# Side-chain changes in a minibinder against a DUF6933 protein

The target is the DUF6933 domain-containing protein from *Gimesia panareensis*.

Target sequence: MIFRLTHKLNQKLKTGSLDHLALDQNPFADWSCRLFSADRRQYILLSNTCSLYSCVMPGKGNPDAETFVENALDCLRDFTANDAHQWAFRNFIDPDRETVHFSKALNRSVTTSMNQLVECAQDLLIDNRLPPHEVGYRLNEHLLSCIAATKSDGYGTPRDAFQRMVDAKQVELET

Starting binder sequence: NKSKLDKRADELFRRWKKRNSKKSKKHYRRVRRKFDKFYRQIRKKPKLSDDKMYRDLKRFLAIFR

Modelled complex:
């Protein structure tokens, strides 16, 4: 399992120097993480690196890397359970928790997409007054060009991209 | 076709604003700014139909409901 940290998030978690790891062979076990602020409160965006499937957690209560991993997995468990993806969490996310690596961002495309998601999350937290645990469901409807299903679609959403990952894994297991 | 899509985009925002009438003036300005940015980007996509652009503009606004 790989957690990809921004410089600011790594300073908070104190993991040391970060390597630039290739994408995890299990795409369900690669999560890009970004610290951000809204209304003077800290939050962490957790985005699946392949699909940009996202949830938001409080930044407070994450003093170190071990505590962060526990809190992130609890957030992902609850979020996926309430979004009809409990099967994906149990089978492909949770089992990889036994081996955790920290890394730099995968590439600029992921970083640029997460910048757009953070700007949207800030509006949802500030203007719509959503609690952090509800923000991800709206973010996963966000139109992003890098995850379009086809070139002619122009845009895709993290919800649809993650569902394609789940569907592809179900087909793989049936063959 | 540009003028027709411009009119449809403005109508989408007006309808969204009416359905979301309990929001602040600051909120409407922030959503309008993001909507206009997205509109400028999507209308430059060479192979998207006007109907697809309309559906995507509507989906974009639905995020901020």
């Amino acid at each position: 399992m790989i957690f990809r940290l921004t410089h600011k998030l790594n300073q908070k978690l104190k993991t040391g120097s970060l390597d630039h790891l290739a994408l995890d062979q299990n795409p369900f076990a690669d999560w890009s993480c970004r610290l951000f602020s809204a209304d003077r409160r800290q939050y962490i965006l957790l985005s699946n690196t392949c699909s940009l499937y996202s949830c938001v957690m409080p930044g407070k209560g994450n003093p170190d890397a071990e505590t962060f991993v526990e809190n992130a997995l609890d957030c992902l468990r609850d979020f996926t359970a309430n979004d009809a993806h409990q099967w994906a969490f149990r089978n492909f996310i949770d089992p990889d928790r036994e081996t955790v690596h920290f890394s730099k961002a995968l590439n600029r495309s992921v970083t640029t997409s997460m910048n757009q998601l953070v700007e949207c999350a800030q509006d949802l937290l500030i203007d719509n007054r959503l609690p952090p645990h509800e923000v991800g469901y709206r973010l996963n409807e966000h139109l992003l060009s890098c995850i379009a299903a086809t070139k002619s679609d122009g845009y895709g959403t993290p919800r649809d991209a993650f569902q394609r990952m789940v569907d592809a894994k179900q087909v793989e297991l049936e063959t | 076709n540009k003028s027709k899509l411009d009119k449809r985009a403005d109508e989408l925002f007006r309808r969204w604003k009416k359905r979301n009438s309990k929001k602040s003036k600051k909120h409407y300005r922030r959503v309008r700014r993001k909507f206009d940015k997205f509109y400028r980007q999507i209308r430059k996509k060479p192979k998207l139909s006007d109907d697809k652009m309309y559906r995507d503009l509507k989906r974009f606004l639905a995020i901020f409901r």

All structures and outcomes described here are computed predictions, and none has been confirmed by measurement.

## The target's acidic helix and the loops around L143

The first design makes the change K34→E in helix 2 of the binder, where the lysine lies against target E119 and forms a salt bridge with D123. The variant is predicted to bind less avidly than the starting design. E34 sits close to both acidic residues, and repulsion probably outweighs the new links from binder H27 to target N128 and from binder R30 to target D123. The change is discarded.

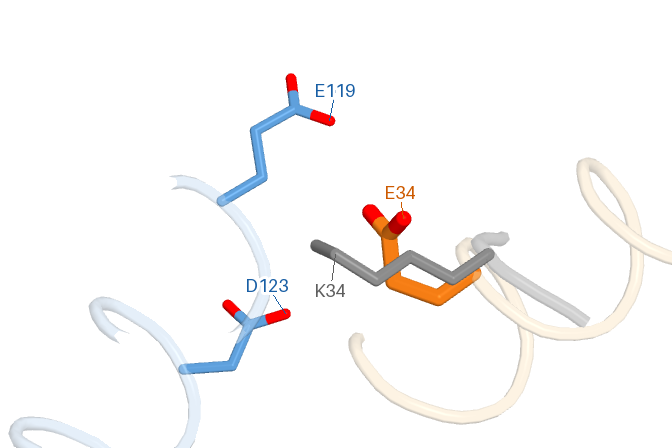
Binder change K34→E beside target E119 and D123, with the old side chain in gray, the new one in orange and target residues in blue. Throughout, dashed lines are the polar contacts of just the one model drawn; the text counts only contacts that most of the models share.

In helix 3, R59→A removes an arginine that rests on target L143 and pairs with D160. The modelled complex appears less stable than the starting one, so R59 stays. Alanine makes no lasting contact, and binder I63 loses its packing against target R138. A methyl group is presumably too short to reach the target from here.

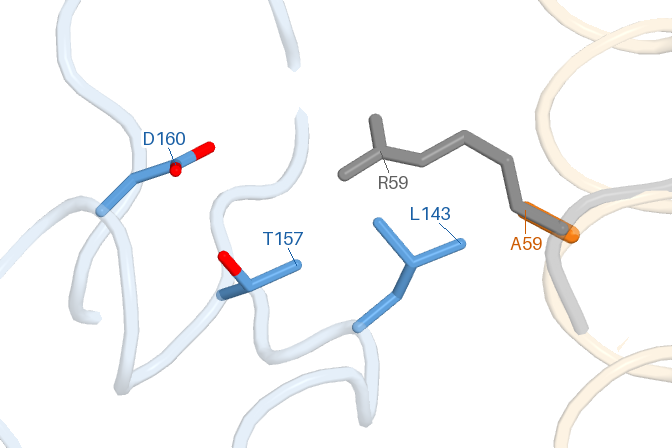
Binder change R59→A with target L143, T157 and D160.

The next design combines I42→V in helix 2 with L48→K in the following loop. Both original residues lie against target Y155, and L48 also meets D153. Judged against the starting design, the predicted hold is looser, and neither change is kept. V42 still reaches Y155, but K48 only grazes target S152, D153 and G154, and binder R59 loses its salt bridge. Reduced hydrophobic cover for Y155 is a plausible cause, although the two changes cannot be separated.

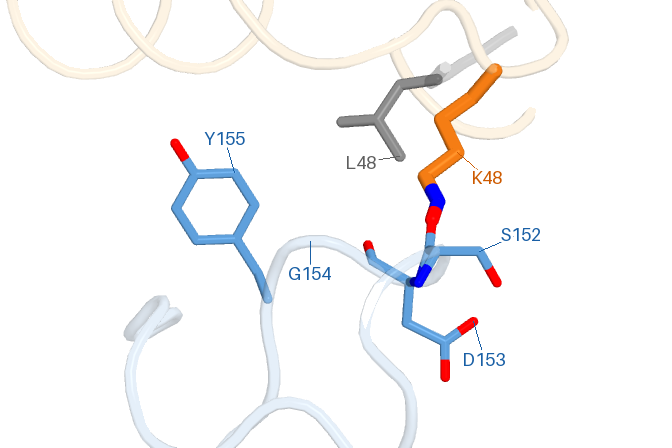
Binder change L48→K with target S152, D153, G154 and Y155.

K26→R replaces a helix 2 lysine that has no persistent contact with the target. This variant is expected to bind more avidly than the starting design and becomes the best design so far. R26 brushes target I126 and D127, while binder R30 gains a salt bridge to target D123. The longer reach of arginine may help settle helix 2 against this acidic surface.

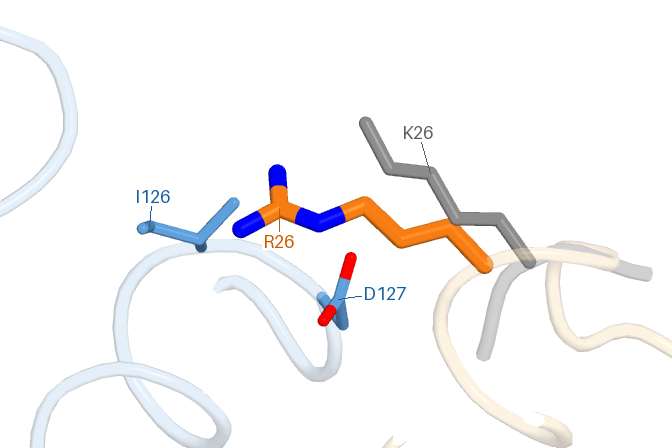
Binder change K26→R with target I126 and D127.

K47→M alters a loop residue that only skims target S152. It comes with R59→E, at the arginine that lies on target L143 and pairs with D160, close to the positive R159. The computed complex appears much less stable than the best design so far, and both changes are dropped. M47 skims S152 as the lysine did, whereas E59 retains only a faint contact with L143. Given the earlier alanine result, position 59 is the likelier source of the loss.

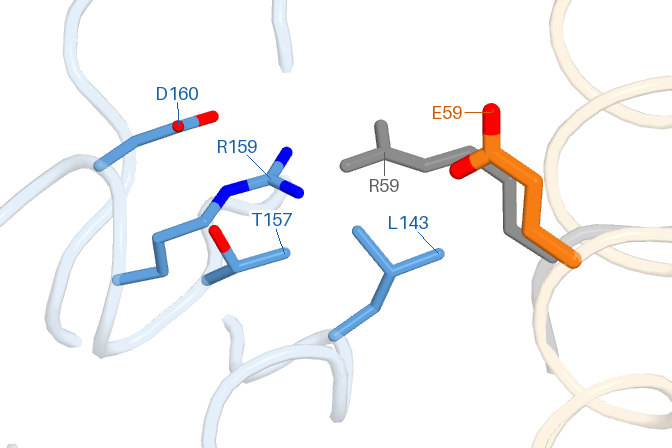
Binder change R59→E with target L143, T157, R159 and D160.

R26→D and R59→K replace two arginines, one lightly touching target I126 and D127, the other engaging L143 and D160. The predicted hold is looser than that of the best design so far, so both arginines remain. D26 has no stable partner, and K59 scarcely reaches L143. Aspartate probably suits the neighbourhood of D127 poorly, and lysine may lack the packing surface of arginine, but their shares of the loss are unknown.

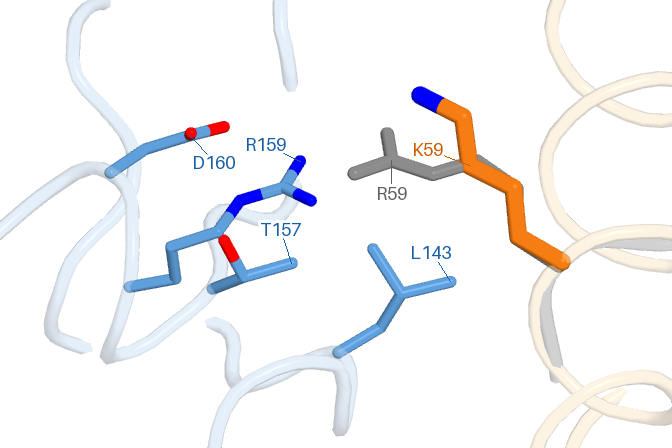
Binder change R59→K with target L143, T157, R159 and D160.

K23→Q neutralizes a loop lysine in marginal contact with target N128. The variant is predicted to bind about as well as the best design so far and is not adopted. Q23 lightly touches target D127 and N128. Binder R59 loses both its salt bridge to target D160 and its proximity to R159, which suggests that its packing on L143 matters more than its charge pairing.

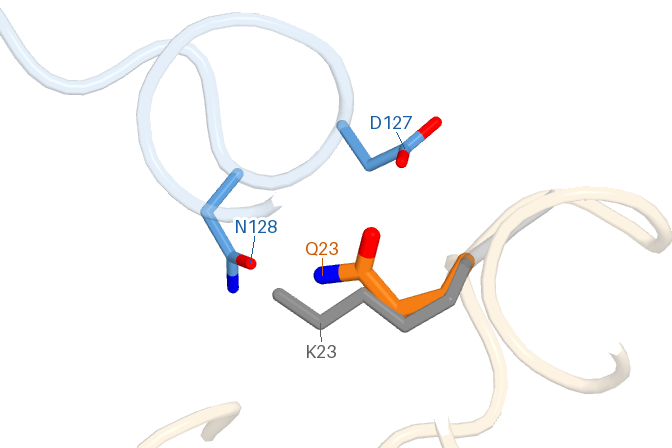
Binder change K23→Q with target D127 and N128.

## Helix 2 and the binder's C-terminal end

K34→L and Q41→R both fall in helix 2, where K34 meets target E119 and pairs with D123, and Q41 just reaches Y155. With these changes, the modelled complex appears more stable than the best design so far, and both are carried forward. L34 lies against target E119 and C120, while R41 contacts Q116 and hydrogen-bonds to it. Binder K23 and H27 gain hydrogen bonds to target N128 and D123, respectively, although binder R59 loses its salt bridge. The gain may come from nonpolar packing near C120, from the new link to Q116, or from both.

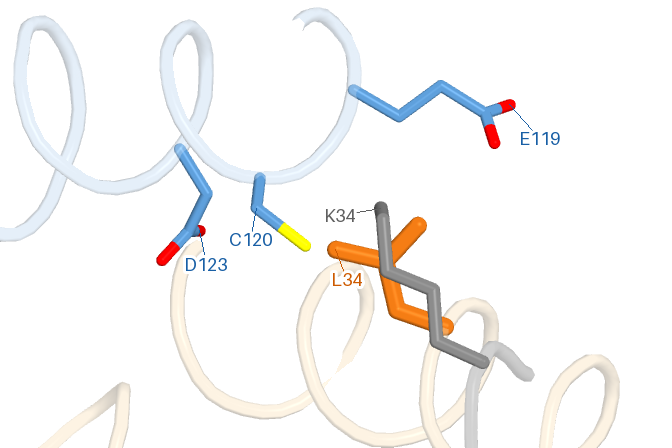
Binder change K34→L with target E119, C120 and D123.

The next design pairs K45→R with I63→M. K45 rests on target Y155, and I63 fits against R138, E141 and H142, with a backbone hydrogen bond to R138. Judged against the best design so far, the predicted hold is much looser, and the pair is rejected. R45 keeps Y155 and adds a hydrogen bond to target S145, while M63 exchanges E141 for C120. These contacts do not readily explain so large a loss, though flexible methionine may fit less well than branched isoleucine.

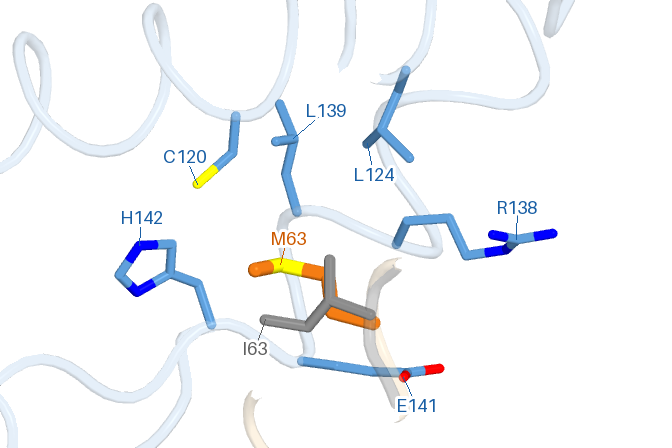
Binder change I63→M with target C120, R138, E141 and H142 among the surrounding residues.

K25→D alters a residue without a regular target partner, and R65→A shortens the binder's terminal arginine. That arginine lies along target R138 despite their like charges, pairs with E141, and makes backbone hydrogen bonds to N128 and R138. The variant is expected to bind less avidly than the best design so far and is set aside. A65 keeps only the backbone bond to R138, and D25 stays out of contact. The lost terminal interactions are the probable cause, although an effect of D25 cannot be excluded.

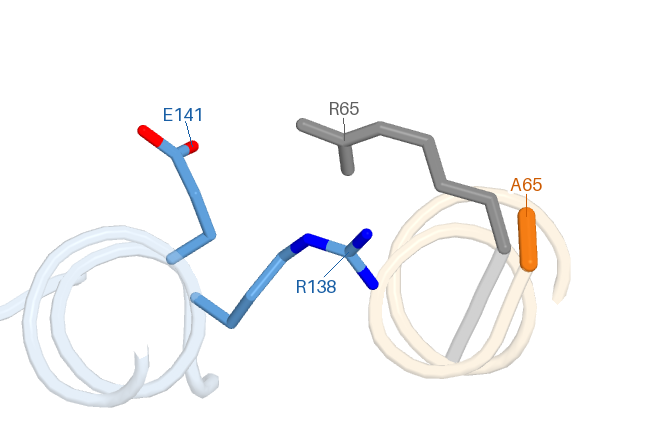
Binder change R65→A with target R138 and E141.

R26→L replaces an arginine that, in the best design so far, lies against target D127 and forms a salt bridge with it. Carrying leucine, the computed complex appears less stable, so R26 is retained. L26 finds no lasting contact, and binder H27 no longer rests on target N128. As with lysine and aspartate, the side chain seems to lack the combination of reach and positive charge that engages D127.

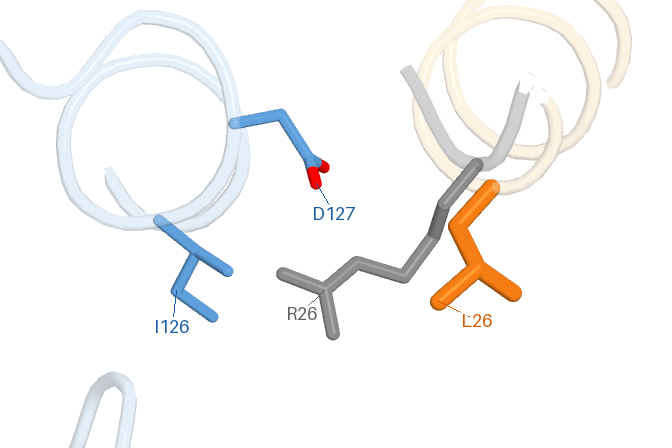
Binder change R26→L with target I126 and D127.

R65→K preserves the charge of the terminal residue, whose side chain contacts target R138 and pairs with E141. The predicted hold is looser than that of the best design so far, and the change is not kept. K65 maintains the backbone bonds to target N128 and R138 but loses the packing and the salt bridge, and binder H27 again parts from N128. The flat guanidinium group of arginine apparently supplies something that charge alone does not.

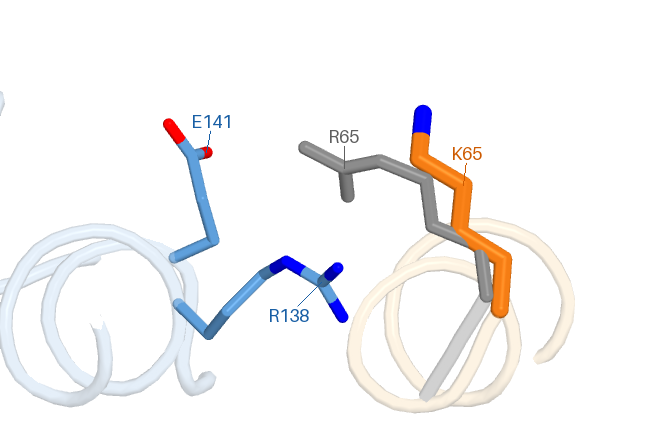
Binder change R65→K with target R138 and E141.

The same change, R65→K, is next combined with D56→Q, at a helix 3 aspartate that lies against target L143. This variant is predicted to bind far less avidly than the best design so far and is discarded. Q56 still meets L143, and the losses at binder positions 65 and 27 recur. Because R65→K alone costs less, glutamine probably adds to the penalty, but the contacts do not show how.

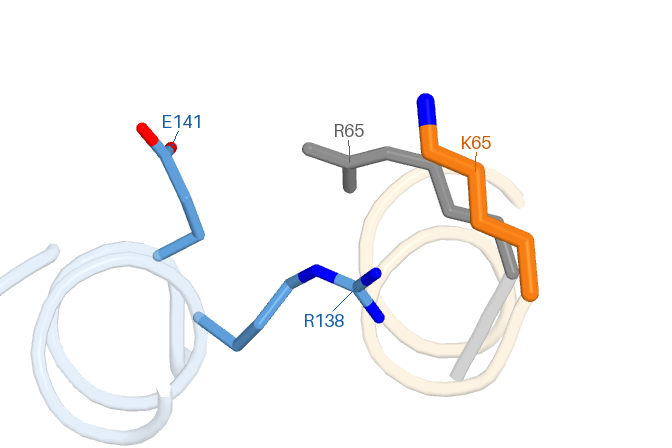
Binder change R65→K, here from the paired design, with target R138 and E141.

## Helices 2 and 3 against target E119, H142 and L143

L34→R replaces the leucine on target E119 and C120, and F60→H replaces a helix 3 phenylalanine on target H142. The modelled complex appears much less stable than the best design so far, so neither change is adopted. R34 forms salt bridges with E119 and D123 but leaves C120, while H60 stays on H142. Binder K23 and H27 lose their hydrogen bonds to target N128 and D123, though H27 gains one to N128. Both changes make nonpolar positions polar, which may cost more than the salt bridges return.

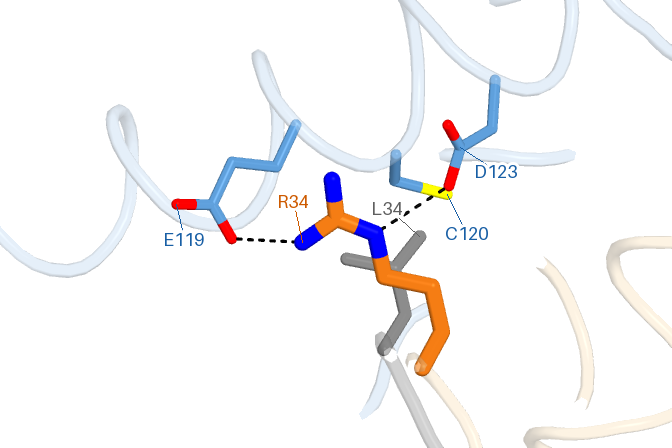
Binder change L34→R with target E119, C120 and D123.

K23→N and I63→Q alter the lysine that hydrogen-bonds to target N128 and the isoleucine seated against R138, E141 and H142. Judged against the best design so far, the predicted hold is far looser, and both changes are dropped. The binder cannot be placed reliably on the target, so no new contacts can be described. A polar amide may be poorly tolerated at position 63, but this remains conjecture.

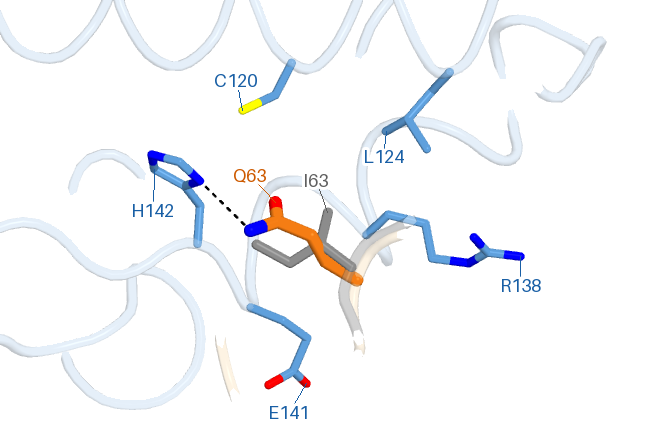
Binder change I63→Q with target C120, L124, R138, E141 and H142.

N1→G at the binder's N-terminus and R55→E in helix 3 affect residues with no sustained target contact. The variant is expected to bind about as well as the best design so far and is not carried forward. Neither new residue engages the target, which probably explains why even a charge reversal makes little difference.

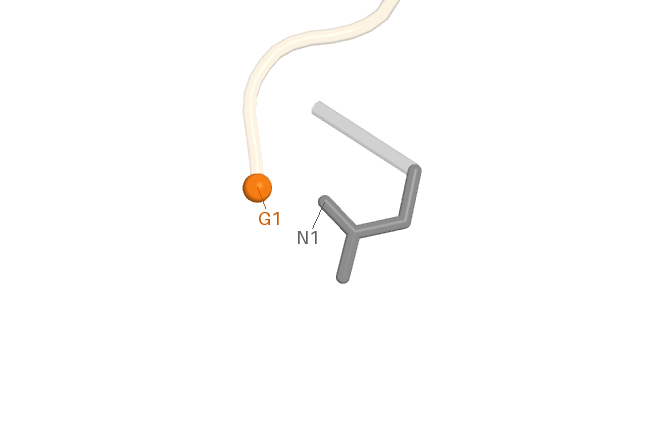
Binder change N1→G, with the old binder laid onto the new pose and no target residue near enough to be drawn.

R30→F removes an arginine that forms salt bridges with target D123 and D127, while I63→L reshapes the side chain against R138, E141 and H142. The computed complex appears much less stable than the best design so far, and the pair is rejected. F30 lies against target E119, C120 and D123, and binder L34 and K37 lose their contacts with E119. L63 keeps its backbone bond to R138 but no longer packs against it. Lost charge pairing and a poorer fit at position 63 could each contribute.

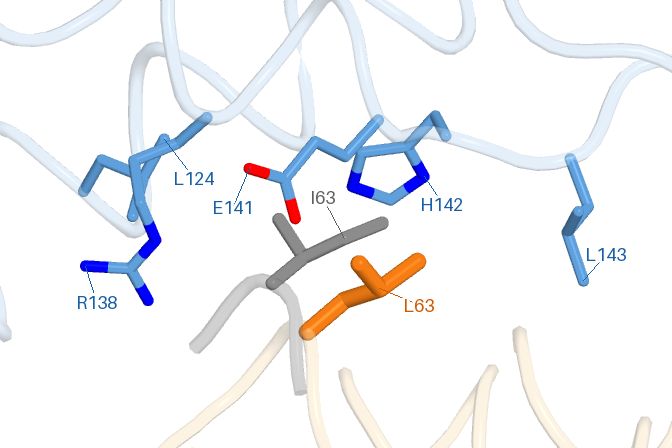
Binder change I63→L with target L124, R138, E141, H142 and L143.

R15→E reverses a charge in helix 1 that has no regular target contact, and D56→Y replaces the aspartate on target L143. The predicted hold is firmer than that of the best design so far, and both changes are kept. Y56 spreads across target L143, D153 and Y155 and hydrogen-bonds to the D153 backbone. Binder K52 gains a salt bridge to D153 and a hydrogen bond to the backbone of target S152, and binder F64 reaches target L124. Since E15 stays out of contact, the broad ring and hydroxyl of tyrosine offer the likelier explanation, although no design isolates that change.

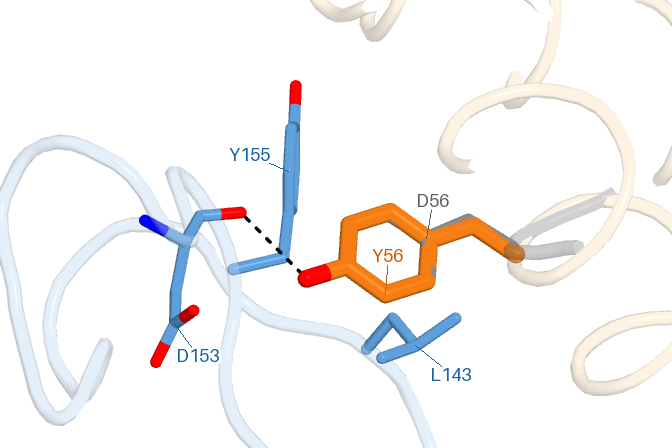
Binder change D56→Y with target L143, D153 and Y155.

## The interface as a whole

The best design overall carries R15→E, K26→R, K34→L, Q41→R and D56→Y. It is predicted to bind far more strongly than the starting design, and its interface is modelled with confidence.

Final binder sequence: NKSKLDKRADELFREWKKRNSKKSKRHYRRVRRLFDKFYRRIRKKPKLSDDKMYRYLKRFLAIFR

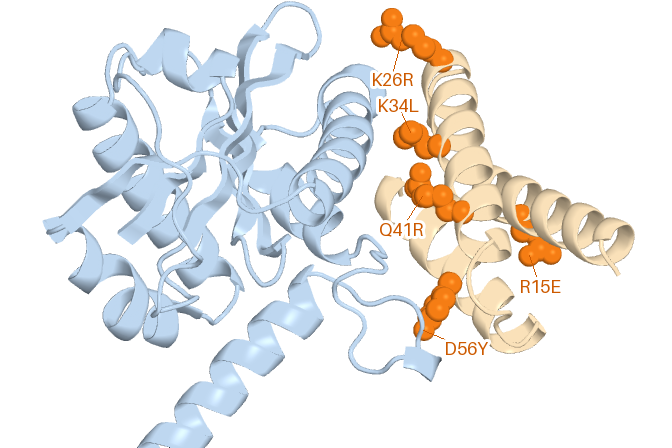
The whole final complex, with the target in pale blue, the binder in pale orange and the side chains that differ from the start as orange spheres.

Along the target's acidic helix, the predictions favor arginine at binder positions 26 and 30, facing D127 and D123, supported by hydrogen bonds from binder K23 and H27. They also favor, as a pair, leucine at position 34 against target E119 and C120 and arginine at 41 against Q116.

Around target L143 and Y155, the favored surface is largely aromatic and aliphatic, formed by binder F38, I42, L48 and Y56 with the long side chains of K45 and R59. Near the binder's C-terminus, the predictions favor keeping nonpolar F60 and I63 against target H142, F64 against C120 and L124, and R65 against R138 and E141. Every design that replaces I63 fares much worse, although each also carries a second change.

The predictions argue against acidic side chains facing the target's acidic helix, against polar replacements at the nonpolar contacts, and against treating lysine as equivalent to arginine. In these models, an added salt bridge does not ensure a better design, and the shape and reach of a side chain appear to matter alongside its charge.